# A nanobody against a helical surface of an MTTase domain

The nanobody covered a largely helical surface, rich in alanine, leucine and other nonpolar side chains, on the MTTase N-terminal domain of a probable threonylcarbamoyladenosine tRNA methylthiotransferase from *Pyrococcus horikoshii*. All structures and outcomes described here were computational predictions, untested by experiment.

Target sequence: VKVYIENYGCARNRADGEIMAALLYLSGHEIVESPEESEIVVVNSCAVKDPTERKIARRIRELLDNGKKVIVTGCLPHVNPDVIDERVSAILGVKSIDRIVQAVEYAMR

Starting nanobody: QLQLVESGGGLVQAGGSMRLSCAASRNSSRFVMGWHRQAPGKQRELVAKIFRDYTAYADSVKGRFTISRDNTKNTVYLQMNSLKVEDTAVYYCAAFPHSTQKEYWGQGTQVTVSS

Residues are numbered sequentially along each chain, without an antibody numbering scheme. The binder's three variable loops, CDR1 to CDR3, initially lay over the target helix between E18 and L26. Each variant introduced mutations into the best design so far.

## CDR2 and its neighbours along the helix

The combination of R30→S in CDR1 and K49→W in CDR2 was predicted to be strongly deleterious. R30 had formed a salt bridge with target E18, while K49 had hydrogen-bonded to the backbone of target Y25. No reliable binding mode emerged, so the two effects could not be separated.

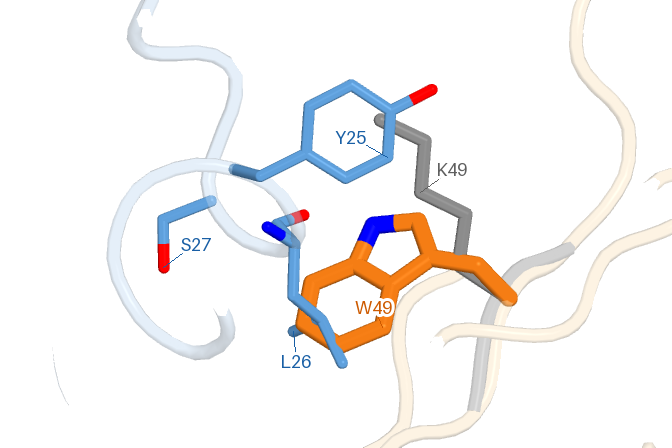
K49→W near target Y25 and L26, overlaid on the earlier pose, with the old side chain gray, the new one orange and target residues blue. Dashes in these pictures mark polar contacts in a single prediction; the description keeps to bonds found in a majority of the models.

Together, the CDR2 mutations K49→R, Y54→E and T55→W were expected to reduce affinity sharply. The binder could not be placed with confidence. Y54 had rested on target L23 and L26, where a charged carboxylate would plausibly be unwelcome, although the other mutations may have contributed.

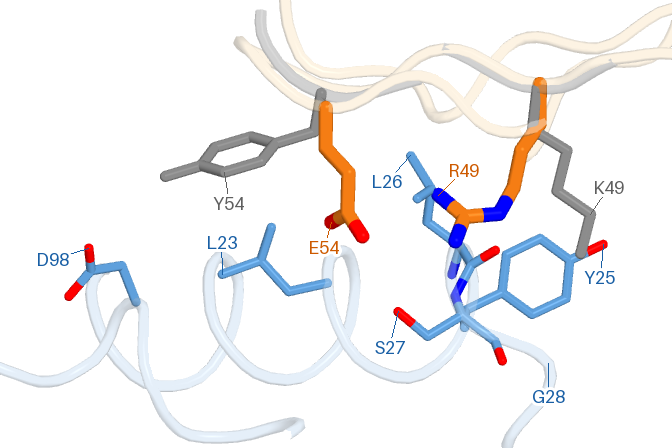
K49→R and Y54→E, overlaid on the earlier pose near target L23, Y25 and L26.

A variant carrying I50→G in CDR2 and F96→G in CDR3 was predicted to be deleterious. I50 had only grazed target L26, whereas F96 had lain against target Y25. The new pose was uncertain; glycine removed both hydrophobic side chains and may also have loosened the backbone.

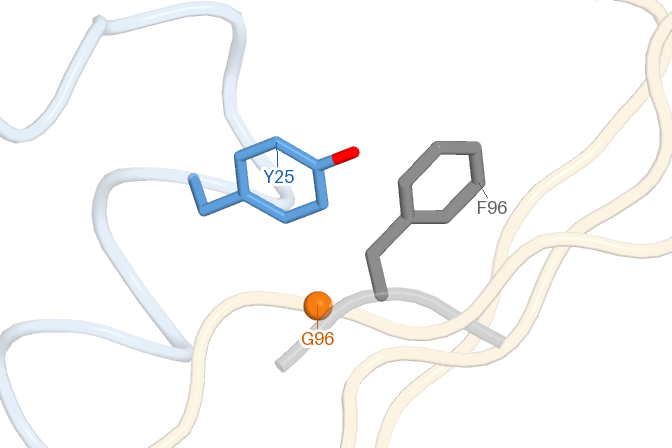
F96→G beside target Y25.

A large reduction in affinity was expected from Y54→T with F96→M. These mutations removed the aromatic rings that had met target L23 and L26 on one side and Y25 on the other. No convincing complex was obtained, perhaps because the replacements covered these residues less fully.

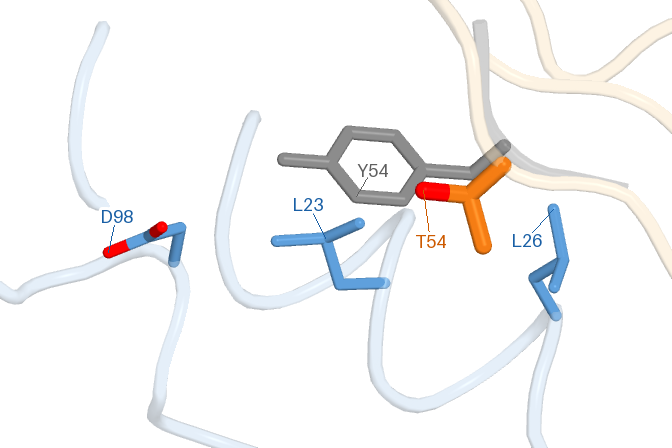
Y54→T near target L23, L26 and D98.

V32→Y in CDR1, combined with R52→L and T55→V in CDR2, was predicted to be highly deleterious. V32 had fitted against target A22 and Y25, and R52 against target I19. Tyrosine may have been too bulky for the valine's space, but there was no dependable pose to confirm this.

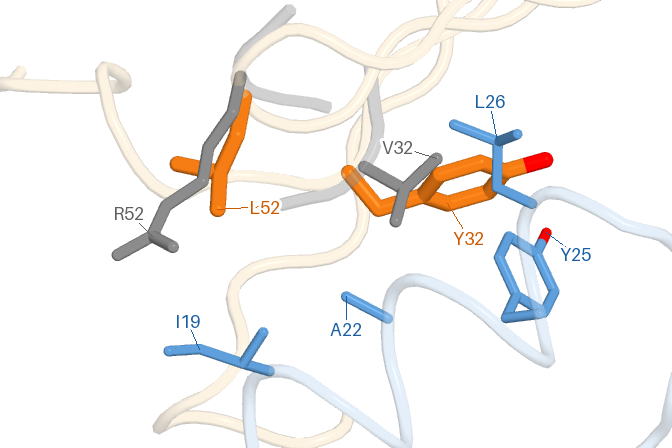
V32→Y and R52→L, overlaid on the earlier pose near target I19, A22 and Y25.

The adjacent mutations K49→W and I50→W were expected to reduce affinity greatly. The binder's orientation became unclear. Every variant that replaced K49 fared much worse, suggesting that its flexible reach to the target Y25 backbone mattered, though it was never mutated alone.

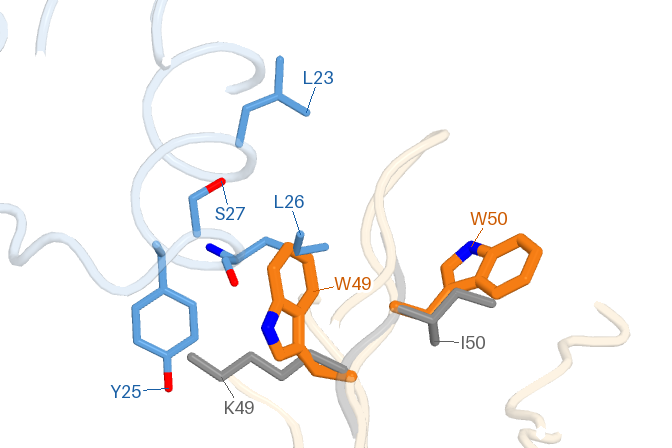
K49→W and I50→W, overlaid on the earlier pose near target L23, Y25 and L26.

## CDR3 and CDR2 on either side of the helix

A56→V in CDR2 and H98→Y in CDR3 were jointly predicted to be beneficial, and this variant became the best design so far. V56 kept the contact with target L26 while offering more nonpolar surface. Y98 retained histidine's contacts with target E18 and A21, gave up A22 and formed a hydrogen bond to N7 on a target strand. Binder E103 also came to rest against target Y25. Either mutation could have supplied the gain.

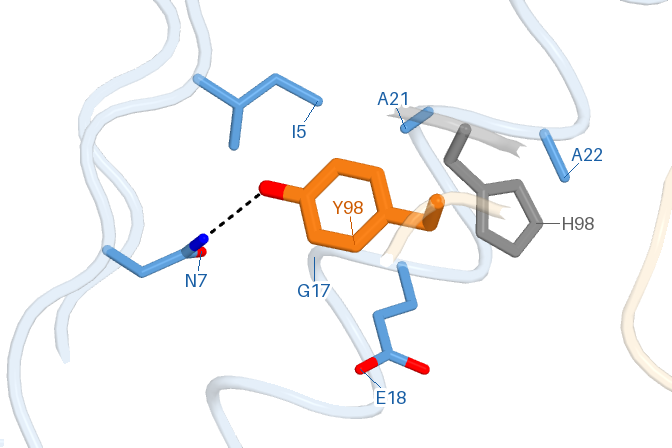
H98→Y among target N7, E18, A21 and A22.

On this new background, R30→D, F51→W and T55→V were expected to reduce affinity. The salt bridge to target E18 disappeared, and V55 made no lasting contact. In CDR2, W51 kept phenylalanine's contacts with target A22, L23 and L26 and reached I19, but binder R52 lost its own contact there. The larger ring may have displaced its neighbour.

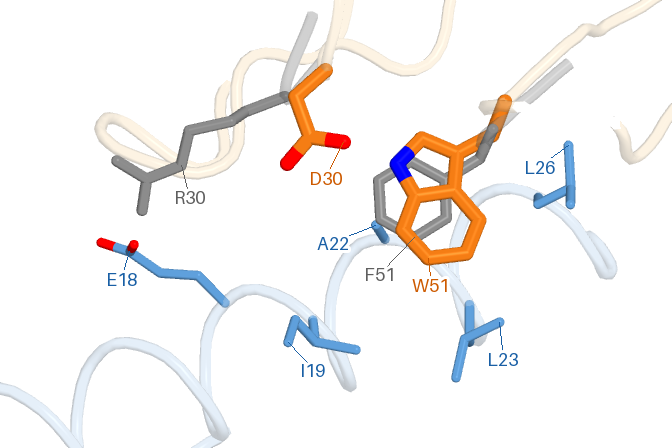
F51→W and R30→D near target E18, I19, A22 and L23.

The prediction for Y54→V, Y98→R and the CDR3 mutation E103→D was strongly deleterious. No well-defined pose remained. Valine offered less surface to the target leucines, arginine replaced the ring beside target A21, and aspartate may have been too short to keep E103's hydrogen bond to target Y25.

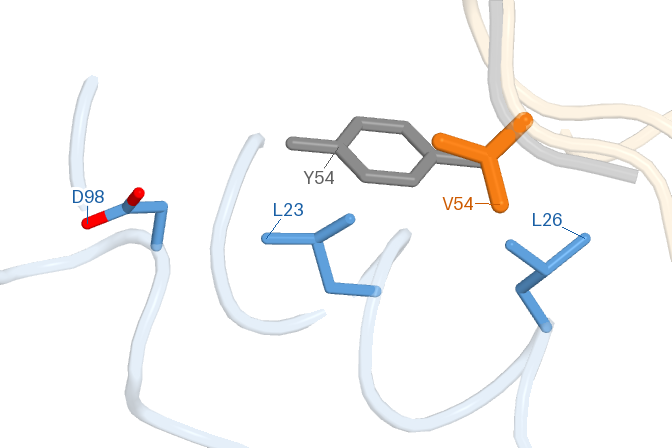
Y54→V, overlaid on the earlier pose near target L23 and L26.

Within CDR3, F96→L and Q101→L were predicted to be deleterious. F96 had spanned target Y25 and the target loop residue I31, whereas L96 reached only Y25. L101 kept a contact with target I31 and added E33, which apparently did not compensate.

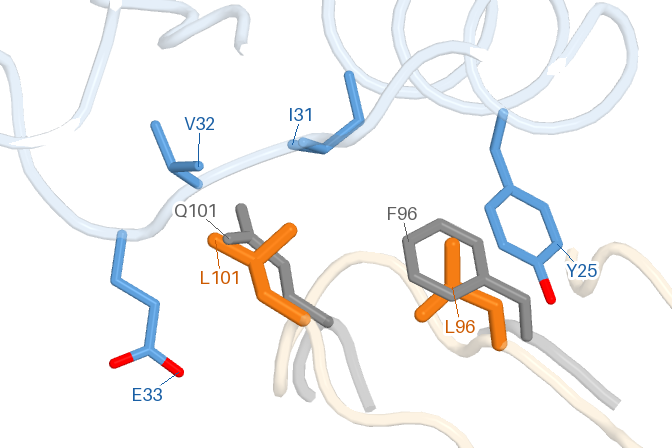
Q101→L and F96→L near target Y25, I31 and E33.

F31→Y in CDR1, with F96→W and T100→E in CDR3, was expected to enhance affinity, and all three mutations were carried forward. W96 preserved the contacts with target Y25 and I31 and extended to A21. Neither Y31 nor E100 engaged the target consistently, so the broader indole ring was the likeliest explanation, although it was not tested alone.

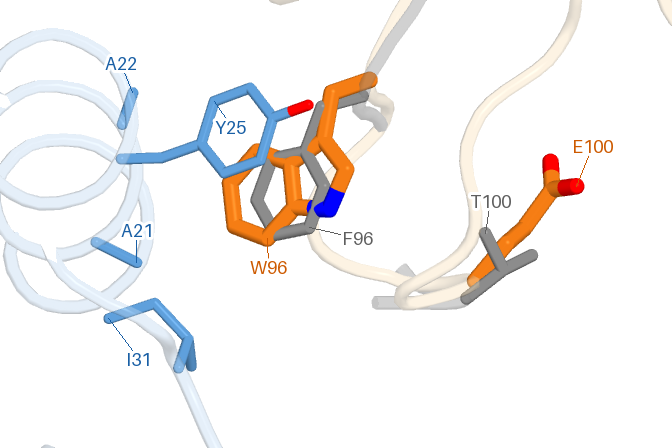
F96→W and T100→E, with target A21, Y25 and I31.

Introducing I50→L, F51→L and V56→F into CDR2 was predicted to be severely deleterious. L50 remained marginal, L51 kept target A22 and L23 but lost I19 and L26, and F56 no longer held L26. Binder K49 also lost its hydrogen bond, and Y54 its contact with target L26. This part of the interface seemed to require a particular shape as well as hydrophobicity.

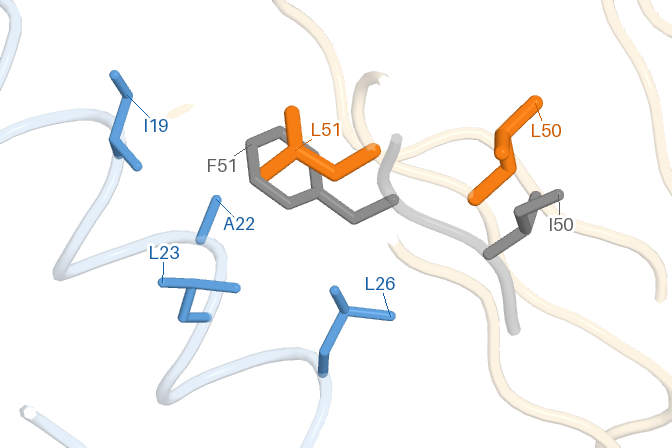
F51→L and I50→L near target I19, A22, L23 and L26.

Affinity was expected to fall steeply with I50→V, W96→R and E103→R. The complex could not be modelled reliably. W96 and E103 had both engaged target Y25, and arginines at these positions would have brought positive charge to a largely nonpolar patch while removing the indole.

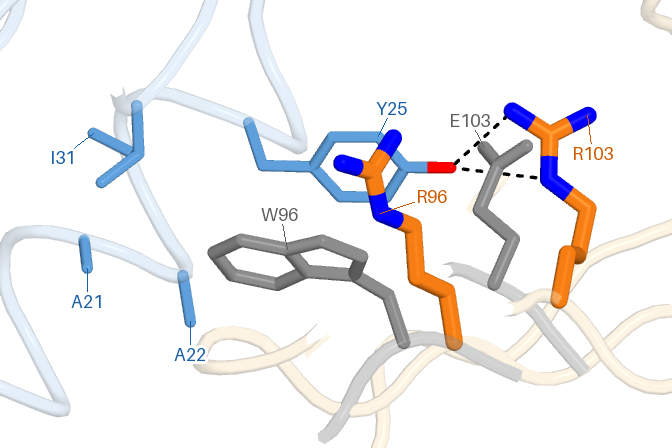
W96→R and E103→R near target A21, Y25 and I31.

The pair Y54→H and E103→V was predicted to be neutral and was not retained. Like tyrosine, H54 lay against target L23 and L26, suggesting that another flat ring could serve there. V103 lost the hydrogen bond to target Y25 and only brushed that residue, while binder Q101 gained contact with target E33. The hydrogen bond thus appeared dispensable in this setting.

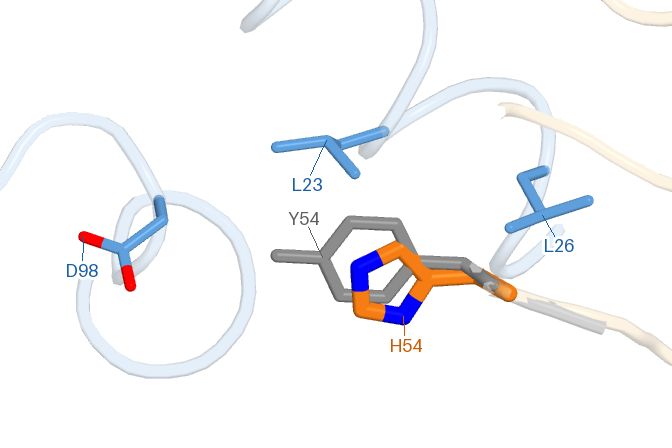
Y54→H beside target L23 and L26.

## The CDR1 and CDR3 loops

R30→D, together with P97→R and Q101→G in CDR3, was predicted to be beneficial and gave a new best design so far. The contacts did not explain the gain. The salt bridge to target E18 was lost, as were Q101's glancing contacts with the target loop and F51's contact with target L26, and none of the new residues steadily touched the target. R30→D had also appeared in a deleterious variant, so its own effect remained unresolved.

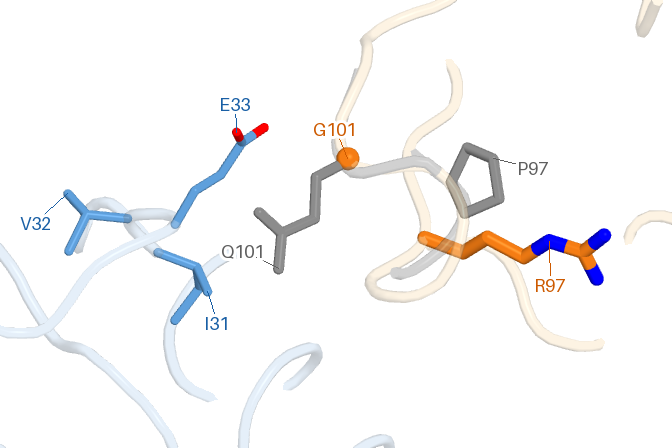
Q101→G and P97→R, with target I31, V32 and E33.

Little change in affinity was expected from S28→A and S29→A in CDR1 with K102→R in CDR3, and the variant was set aside. These conservative mutations involved positions with no persistent target contact before or after.

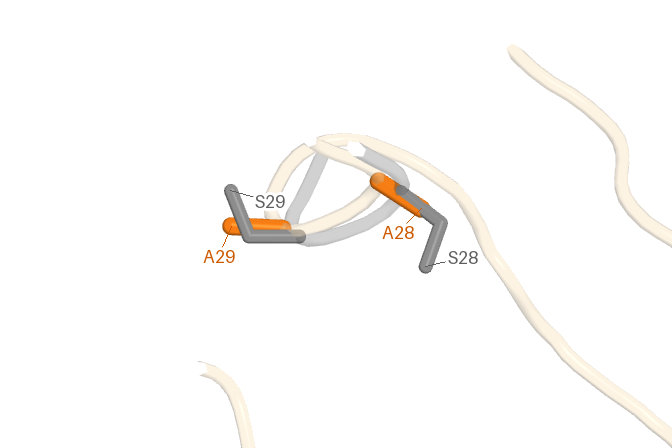
S28→A and S29→A, with no target residue close enough to be drawn.

Combining F51→P, W96→L and Y98→F was predicted to be strongly deleterious. No trustworthy pose was found. By this stage Y98 had been hydrogen-bonding to the backbone of target I5, and phenylalanine lacked the hydroxyl for this. Leucine also shrank the surface available at position 96, and proline may have distorted CDR2.

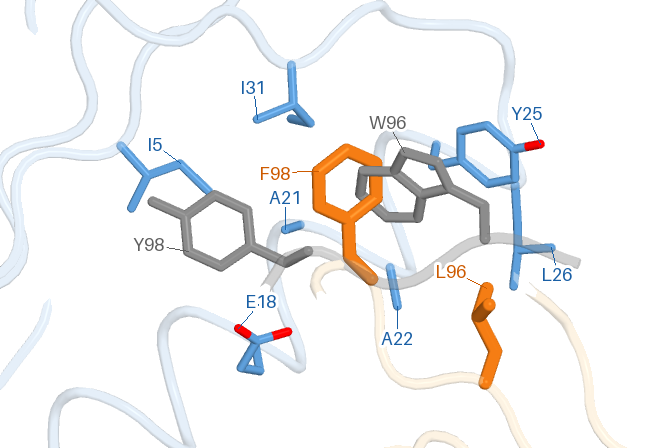
Y98→F and W96→L near target I5, A21, Y25 and I31.

W96→M with Y98→K was expected to reduce affinity greatly. M96 retained target Y25 but lost A21 and I31. K98 lay along target I5, A21 and I31 and made a backbone hydrogen bond to E18, but the bond to I5 was gone. Binder V32 also lost target L26. Flexible chains appeared to be poor substitutes for the two rings.

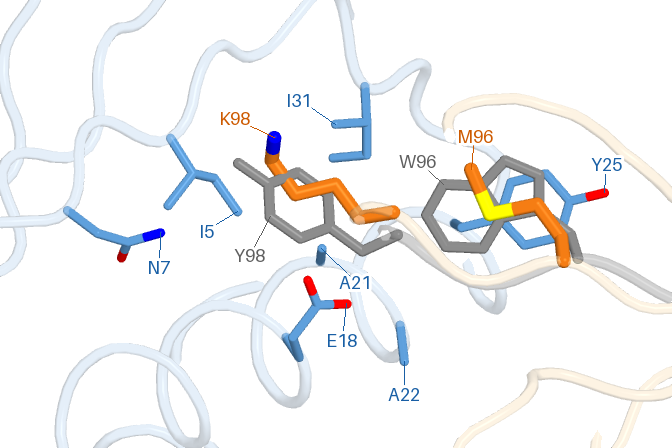
Y98→K and W96→M near target I5, E18, A21, Y25 and I31.

## The interface as a whole

The best design overall carried R30→D, F31→Y, A56→V, F96→W, P97→R, H98→Y, T100→E and Q101→G. It was predicted to be a large improvement on the starting nanobody, with moderate confidence in the modelled interface.

Final sequence: QLQLVESGGGLVQAGGSMRLSCAASRNSSDYVMGWHRQAPGKQRELVAKIFRDYTVYADSVKGRFTISRDNTKNTVYLQMNSLKVEDTAVYYCAAWRYSEGKEYWGQGTQVTVSS

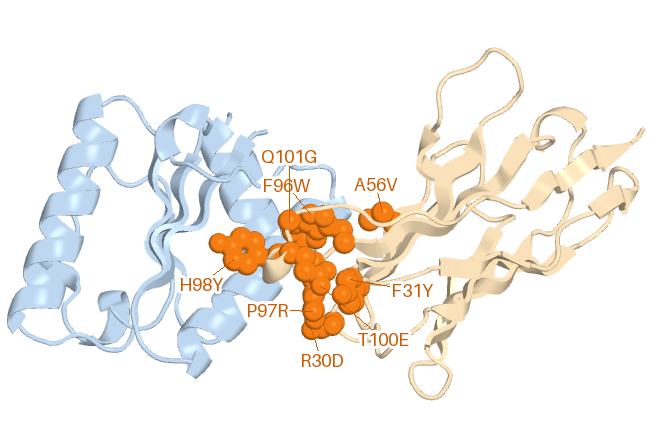
The final complex, with the target pale blue, the binder pale orange and side chains that differ from the start shown as orange spheres.

The predictions favored aromatic cover on both sides of the target helix. In CDR3, this meant tryptophan at 96 across target A21, Y25 and I31, and tyrosine at 98, lying against target E18 and A21 while hydrogen-bonding to the nearby strand. In CDR2, they favored phenylalanine at 51 over target A22 and L23, a ring such as tyrosine or histidine at 54 over L23 and L26, and lysine at 49 for the Y25 backbone. Compact valines at binder positions 32 and 56, and R52 against target I19, completed the interface.

The salt bridge from binder R30 and the hydrogen bond from E103 appeared optional. The predictions disfavored variants with bulky rings at 32, 49 or 56, or with non-aromatic residues at 51, 54, 96 or 98. Because every variant combined mutations, these preferences remained inferences about the individual positions.